A nanobody against a core-binding domain protein from Streptomyces rapamycinicus

The starting design was a nanobody modelled against the N-terminal helix and a neighboring patch of a core-binding (CB) domain-containing protein from Streptomyces rapamycinicus. All structures and outcomes here were computed rather than measured, each change in binding being a prediction about that variant's interface. Residues are numbered sequentially along each chain, not by an antibody scheme.

Target: MGPGLALSVFVTALSEKWPVLERHERAAEWLQIGLDLGRAPRTIDAYARGLSEFLLACERDGIDPEGANRSHVASFVGELRTQLPLPVR

Starting design: QVQLVESGGGLVQAGGSLRLSCAASGRTSSILAMGWFRQAPGKERESVAAIVWSSGTAHYADSVKGRFTISRDNSKNTVYLQMNSLKPEDTAVYYCAAGDKNSDSIEQFFPYWGQGTQVTVSS

Structure prediction before any mutation:
Amino acid sequence: MGPGLALSVFVTALSEKWPVLERHERAAEWLQIGLDLGRAPRTIDAYARGLSEFLLACERDGIDPEGANRSHVASFVGELRTQLPLPVR
Amino acid sequence: QVQLVESGGGLVQAGGSLRLSCAASGRTSSILAMGWFRQAPGKERESVAAIVWSSGTAHYADSVKGRFTISRDNSKNTVYLQMNSLKPEDTAVYYCAAGDKNSDSIEQFFPYWGQGTQVTVSS
């Protein structure tokens, strides 16, 4: 009935494919929320790729993605919430 | 596009062991994971074990942890389920399944299934 092993094995495979996500808790949490809300695995994989490329660039450049790009992260989280069945004002 | 063929089922006494095999063929490049499911008469199908294809990282249902081991051989496109310390409660049809990275939902993550192999554990 519930998500069972499919969700667990997909999350494991995703983490192994994009290991930088394990170092960036908020990004990993955002992807997990999308999975919990039923977004397609292929969509989550594409998002994970984009986030990982961004995060790797930040690590190479010595930029703290949570601090240096705070407005972008907040906007990104806001876009996720807008795509959910939430009241619009 | 992916064909799965199970083997290794049969009748075994409680406490015994069996090893199931599942060979995958066809367009296997999109397979992200493989797994074993089982269905006993009058019960819903349940997950038993799954393995990440590329790394071999395994996941188990609580009811089989410590008794069952899933493994794979990438050179043969084959996944195995070693079942030890078998109990009558393990009696079921066991199905091999393959998970597709291009699936449209987590509920449809395993679109490819074998025909099943019967495992019967007598007391």
């Amino acid at each position: 009935m519930g998500p069972g092993l499919a969700l667990s094995v997909f999350v494991t495979a995703l983490s192994e494919k994009w290991p930088v996500l394990e170092r960036h808790e908020r990004a990993a949490e955002w992807l997990q929320i999308g999975l919990d809300l039923g977004r397609a695995p292929r969509t989550i994989d594409a998002y994970a790729r984009g986030l990982s490329e961004f995060l790797l660039a930040c690590e190479r450049d010595g930029i703290d993605p949570e601090g240096a790009n705070r407005s972008h992260v907040a906007s990104f989280v806001g876009e996720l919430r807008t795509q959910l069945p939430l009241p619009v004002r | 596009q992916v064909q799965l063929v199970e083997s290794g089922g049969g009748l075994v006494q409680a406490g015994g062991s069996l090893r199931l095999s599942c060979a995958a063929s066809g367009r296997t490049s999109s397979i992200l994971a493989m797994g074993w499911f089982r269905q006993a008469p009058g019960k819903e199908r349940e997950s038993v074990a799954a393995i990440v294809w590329s790394s071999g990282t395994a996941h188990y249902a609580d009811s089989v942890k410590g008794r069952f081991t899933i493994s794979r051989d990438n050179s043969k496109n084959t996944v195995y389920l070693q079942m030890n310390s078998l109990k009558p409660e393990d009696t079921a049809v066991y199905y091999c399944a393959a998970g597709d990275k291009n699936s449209d939902s987590i509920e449809q993550f395993f679109p490819y299934w074998g025909q099943g192999t019967q495992v019967t554990v007598s007391s």

The binder's L32 and A33 in CDR1, framework S47, and A50, V52 and H59 in CDR2 lay along the target helix from L5 to A13. Its S55 and T57 hydrogen-bonded to the target's E16, and H59 to T12. From CDR3, I106, F109 and F110 covered a hydrophobic face made of the target's A6, L7, V9, F10 and P41, while D104 formed a salt bridge with the target's R42. Each round mutated the best design so far, the template.

In round 1, the binder bearing A50V was predicted to stick to the target less well than the template. The alanine had packed against the target's L5 and V9, and with valine the complex could not be placed reliably. A branched side chain was probably too bulky that close to the helix.

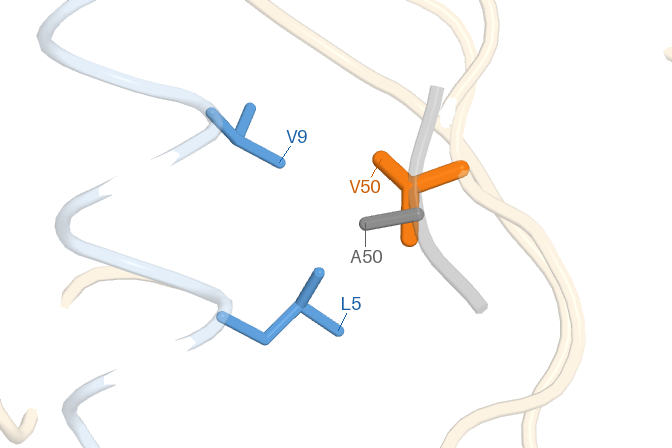
A50V beside the target's L5 and V9, with the old side chain gray, the new one orange and target residues blue. In every panel, a dashed line is a polar contact in that particular model; the text follows the consensus of the predictions, so the two can differ.

Following S103W in round 2, the target was expected to be bound less well. This CDR3 serine had only grazed the target's A40, P41 and R42, and the variant had no dependable binding mode. The indole may have been more than that corner could accommodate.

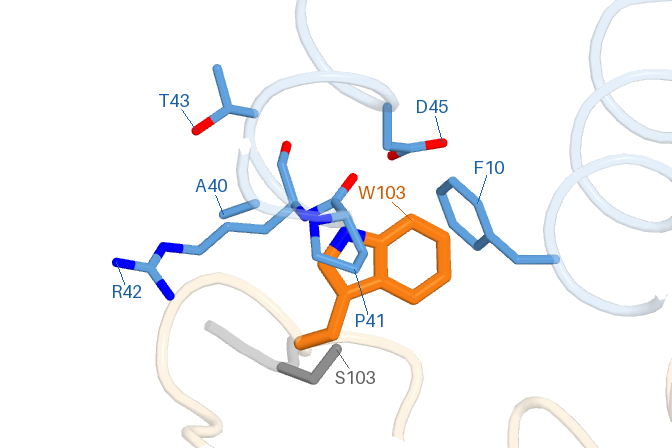
S103W laid onto the earlier pose, near the target's F10, A40, P41, R42, T43 and D45.

With N102Q, D104N and F110L applied in round 3, predicted binding was reduced. The binder's N102 had brushed the target's R42, D104 had paired with it, and F110 had rested on A6. No convincing pose remained. Losing the charge or the ring could each have hurt, but the effects could not be separated.

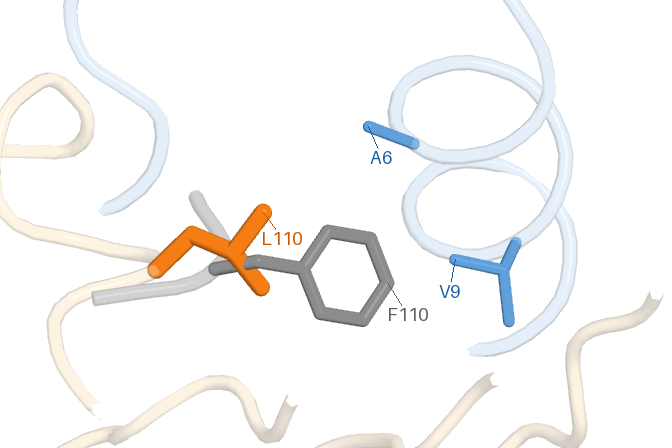
F110L laid onto the earlier pose, with the target's A6 and V9.

In round 4's variant, V52S with D104T and S105A, the modelled association was weaker than the template's. The mutations shrank the valine packed on the target's T12 and A13, removed the charge facing R42, and altered a serine at the edge of P41. The placement became uncertain, and no single mutation could be blamed.

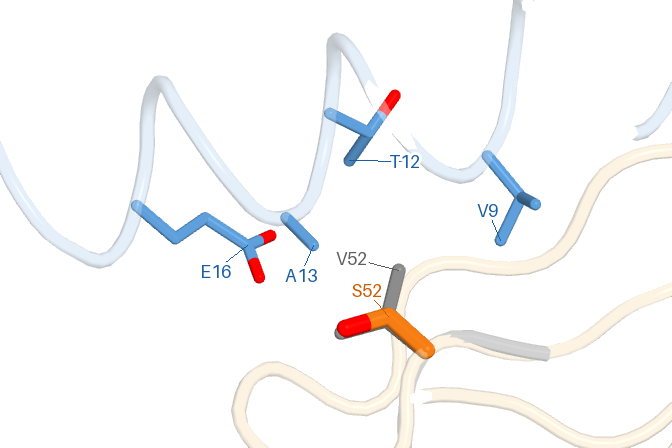
V52S laid onto the earlier pose, near the target's V9, T12, A13 and E16.

Round 5 introduced I51M, which was predicted to bind more tightly and became the template. Both isoleucine and methionine made only glancing contact with the target's V9, so the contacts did not explain the gain.

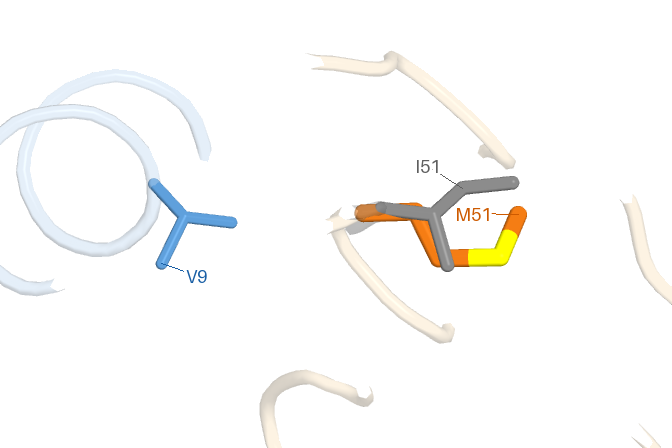
I51M with the target's V9.

In round 6, T57Y, D104E and F110M together left the binder far less able to bind, by prediction. The threonine had packed on the target's T12 and hydrogen-bonded to E16, the aspartate had engaged R42, and the phenylalanine had covered A6. Although glutamate kept the charge, no trustworthy pose emerged with all three sites altered.

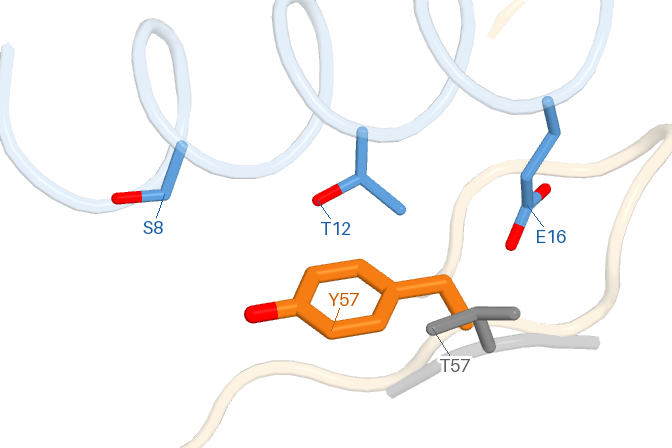
T57Y laid onto the earlier pose, near the target's S8, T12 and E16.

The binder bearing N102A, in round 7, was computed to hold the target less well than the template. The asparagine had made only marginal contact with the target's R42, yet without it the pose was poorly defined. Its amide may have helped shape CDR3, though the contacts alone gave no reason.

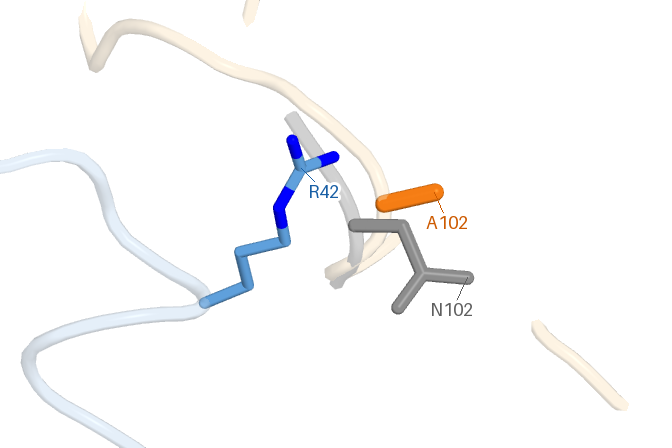
N102A with the target's R42.

Following T57N, K101N and F109V in round 8, the target was expected to be bound more weakly. The binder's T57 had met the target's T12 and E16, K101 had skirted R42, and F109 had spanned A6, V9 and F10. Valine would cover less of that hydrophobic face, but with three mutations and no reliable pose the cause stayed open.

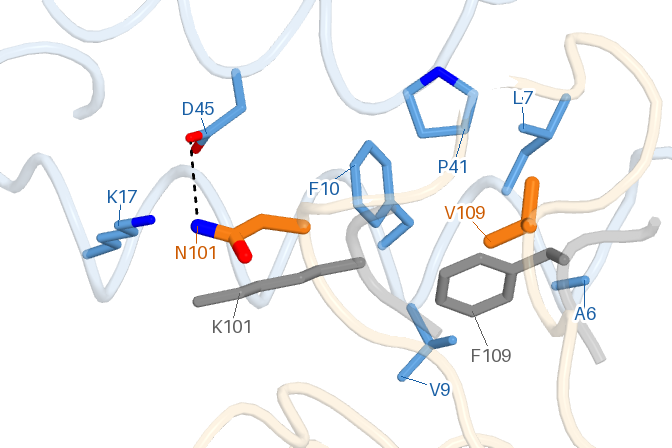
F109V and K101N near the target's A6, L7, V9, F10, K17, P41 and D45.

With S103V applied in round 9, predicted binding was enhanced, and this became the template, retaining M51. Where serine had hardly reached the target, valine packed on P41 and hydrogen-bonded to R42 through its backbone. The binder's S47 gained a hydrogen bond to the backbone of the target's L5, and H59 packed on that leucine, although the binder's K101 now lay near the like-charged K17. Given the tryptophan result, the site seemed to suit a compact hydrophobic group against the proline ring.

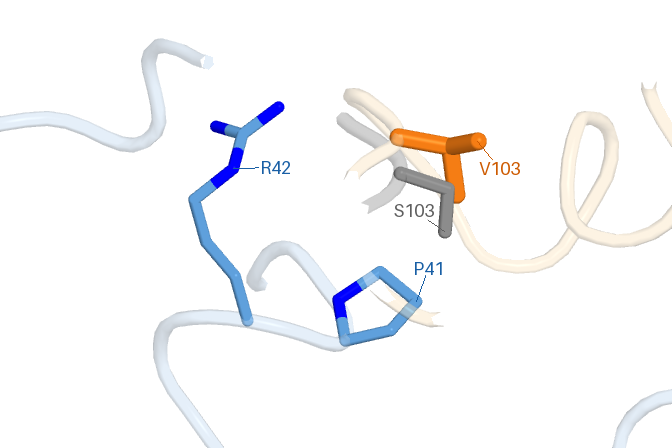
S103V with the target's P41 and R42.

In round 10's F110M variant, the modelled association was far weaker than the template's. The phenylalanine had packed on the target's A6, and methionine left no credible pose. A flexible chain apparently could not replace the rigid ring, which may also have supported CDR3. This mutation alone could have accounted for the loss in round 6.

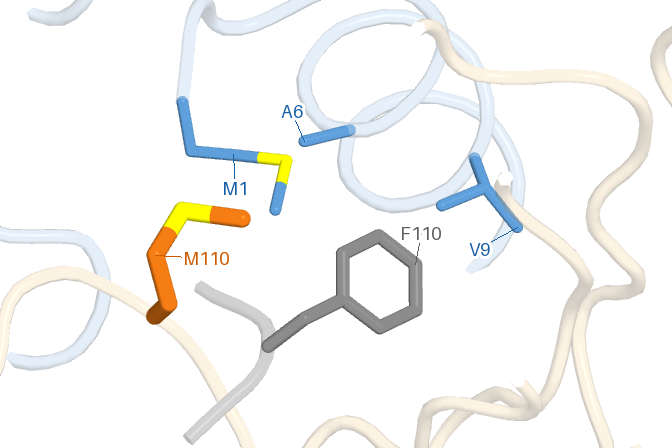
F110M laid onto the earlier pose, near the target's M1, A6 and V9.

Round 11 tested L32Y, which was predicted to bind about as tightly as the template and was not kept. Tyrosine packed on the target's F10 and A13 just as leucine had, and its hydroxyl found no partner. Elsewhere, the binder's V52 gained packing on V9 and I106 on P3, while its A50 left V9, W113 left M1, and V103 lost a hydrogen bond to R42. These shifts may have cancelled out.

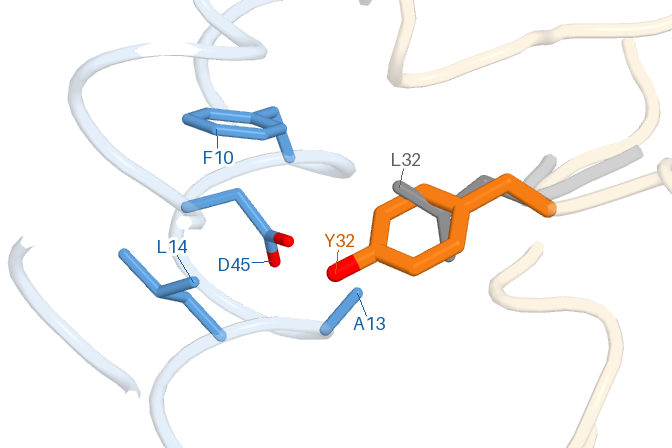
L32Y near the target's F10, A13, L14 and D45.

In round 12, S29F, F109L and P111A left the binder just as able to bind, by prediction, and the template stood. Binder positions 29 and 111 had no lasting target contact before or after. L109 kept the target's A6 and F10 and traded V9 for P41, while the binder's V52 picked up V9 and K101 lost a salt bridge to the target's D45. In this company, leucine seemed large enough for position 109.

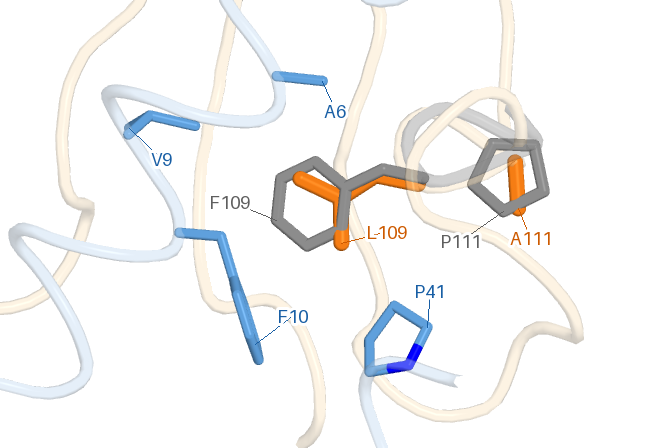
F109L and P111A near the target's A6, V9, F10 and P41.

The binder bearing S55L, S105N and F110L, in round 13, was predicted to stick far less well. It gave up the hydroxyl bonded to the target's E16, a serine bordering P41, and the ring on A6, and its placement was unreliable. The loss echoed the other replacements of F110, though leucine beside a carboxylate could also have contributed.

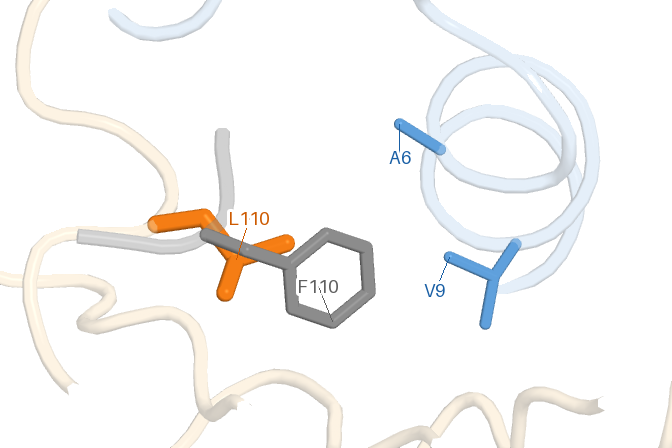
F110L laid onto the earlier pose, beside the target's A6 and V9.

Following V52W in round 14, the target was expected to be bound far less well. Valine had fitted against the target's T12 and A13, whereas tryptophan gave no dependable pose. The helix probably ran too close to CDR2 to admit an indole.

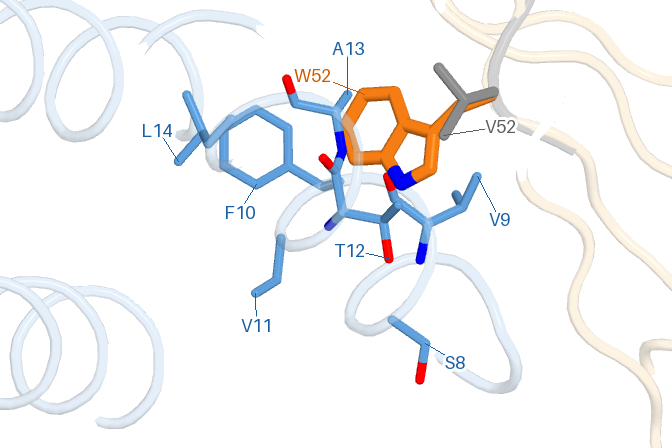
V52W laid onto the earlier pose, against the target helix from S8 to L14.

With S55A applied in round 15, predicted binding was reduced. Alanine packed on the target's E16 and bonded to it through the backbone, but the serine's side-chain hydrogen bond was gone. The binder's F37 gained the target's L5, and V52 gained V9 and E16, while A33 and A50 slipped off V9 and S47 lost its bond to L5. The hydroxyl seemed to help hold the binder in register along the helix.

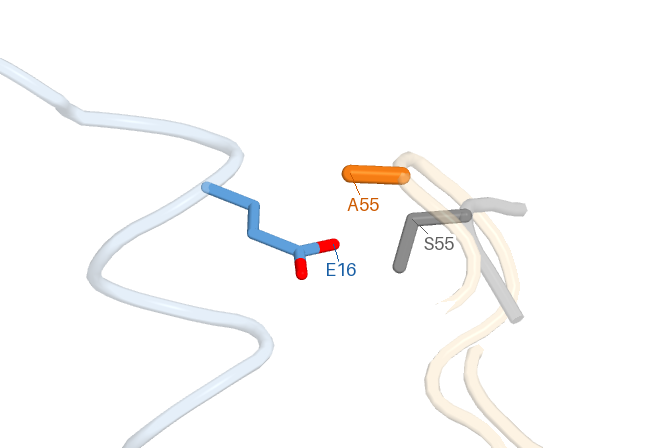
S55A with the target's E16.

In round 16's S54E variant, the modelled association was about as strong as the template's, and the mutation was not carried forward. Neither serine nor glutamate made a persistent target contact, which probably explained the indifference. The binder's R45 lost its packing on the target's M1 at no evident cost.

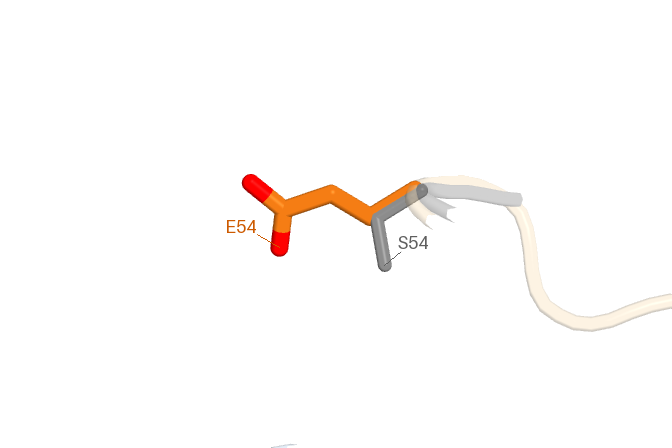
S54E, with no target residue close enough to be drawn.

Round 17 combined L32Y, V52T and K101P, and this variant was predicted to bind more tightly, becoming the template. Y32 kept the target's F10 and A13 and now also packed on and hydrogen-bonded to K17 and D45. T52, similar in shape to valine, kept T12 and A13 and added packing and a hydrogen bond to E16, which the binder's S54 and the backbone of S55 also engaged. P101 gave up the lysine's salt bridge to D45 but escaped its closeness to K17, packed on F10 and D45, and preserved the main-chain bond with R42. The binder's R45 left M1, and V103 lost a hydrogen bond to R42 while keeping its main-chain pairing.

Since L32Y alone had been neutral, removing the lysine may have opened K17 and D45 to the tyrosine. That remained an inference, and the credit belonged to the combination.

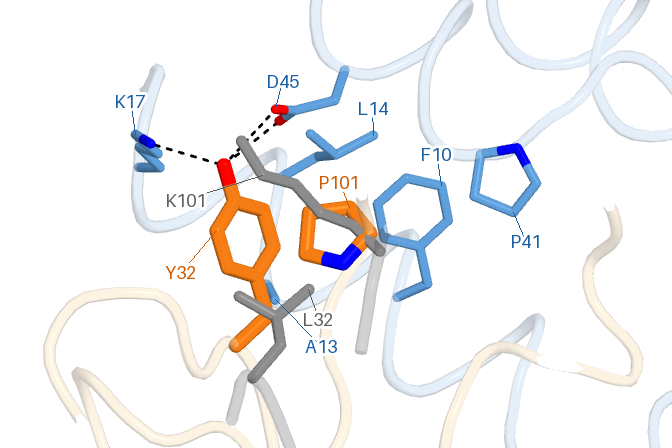
K101P and L32Y near the target's F10, A13, L14, K17, P41 and D45.

In round 18, V103G left the binder less able to bind, by prediction. Valine had packed on the target's P41 and paired with the backbone of R42, whereas glycine held no steady contact. The binder's F109 gained the target's L7, L35 and P41, but Y32 lost its hold on K17 and its hydrogen bond to D45. A more flexible CDR3 had probably let the interface shift.

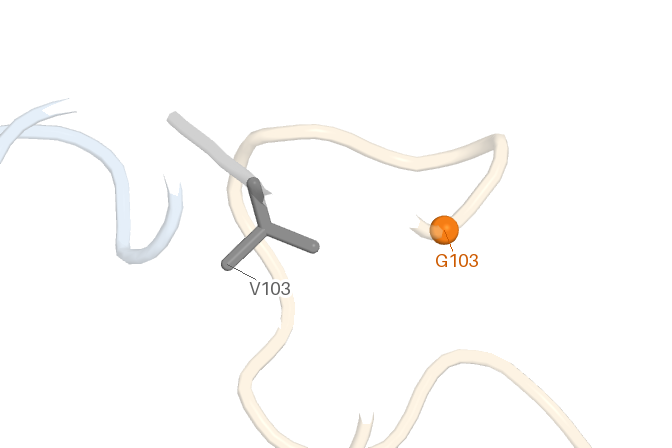
V103G with the old binder laid onto the new pose and no target residue close enough to be drawn.

The binder bearing A50G, E107D and F110Y, in round 19, was predicted to stick far less well than the template. Glycine scarcely reached the target's L5 and V9, where alanine had packed. Position 107 exchanged a faint contact with the target's M1 for one with P3, and Y110 still rested on A6. The binder's Y32 again lost K17 and its bond to D45. A gap at position 50 or a hydroxyl on the hydrophobic face could each have been responsible.

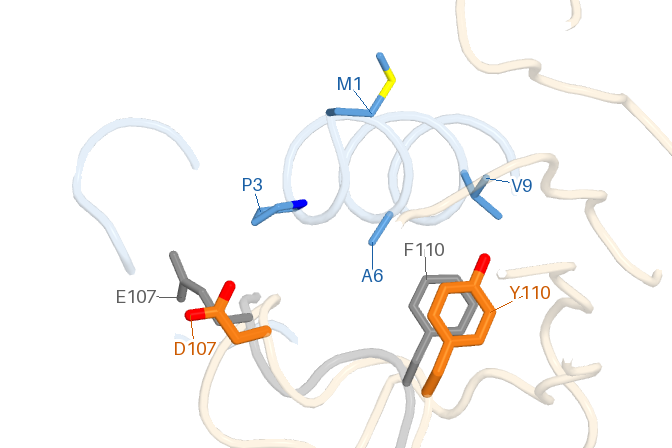
F110Y and E107D near the target's M1, P3, A6 and V9.

The best design overall was that of round 17, carrying L32Y, I51M, V52T, K101P and S103V. It was predicted to bind far better than the start, with moderate confidence in the modelled interface.

Final design: QVQLVESGGGLVQAGGSLRLSCAASGRTSSIYAMGWFRQAPGKERESVAAMTWSSGTAHYADSVKGRFTISRDNSKNTVYLQMNSLKPEDTAVYYCAAGDPNVDSIEQFFPYWGQGTQVTVSS

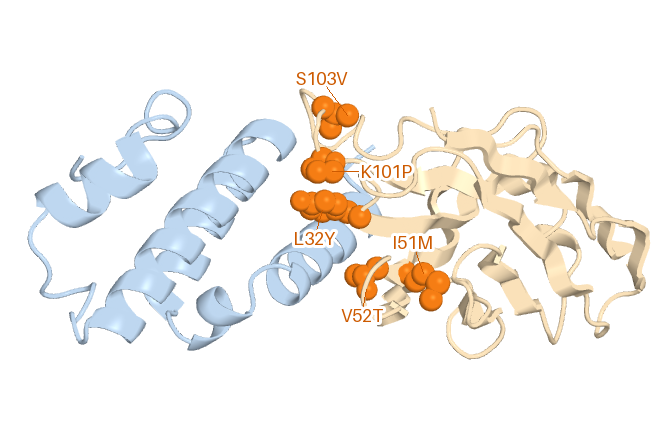
The whole final complex, with the target pale blue, the binder pale orange and the side chains that differ from the start as orange spheres.

Along the target helix, the predictions favored small, close-fitting binder side chains: alanine at 50 against L5 and V9, and valine or threonine at 52 against T12 and A13. The target's E16 was best met by hydroxyls from binder positions 52, 54, 55 and 57, with H59 bonding to S8 and T12. The hydrophobic face around the target's A6 and F10 called for larger nonpolar groups, namely I106, phenylalanine or perhaps leucine at 109, and phenylalanine at 110, where every variant with a replacement fared worse.

At the target's P41 and R42, the predictions favored a compact valine at binder position 103, asparagine at 102, and the D104 salt bridge, although that aspartate was never changed alone. Y32 reached the target's K17 and D45 in the company of P101 and T52, and M51 helped for reasons the contacts did not show. The things to avoid were added bulk at 50, tryptophan at 52 or 103, glycine at 103, and loss of the S55 hydroxyl or the F110 ring.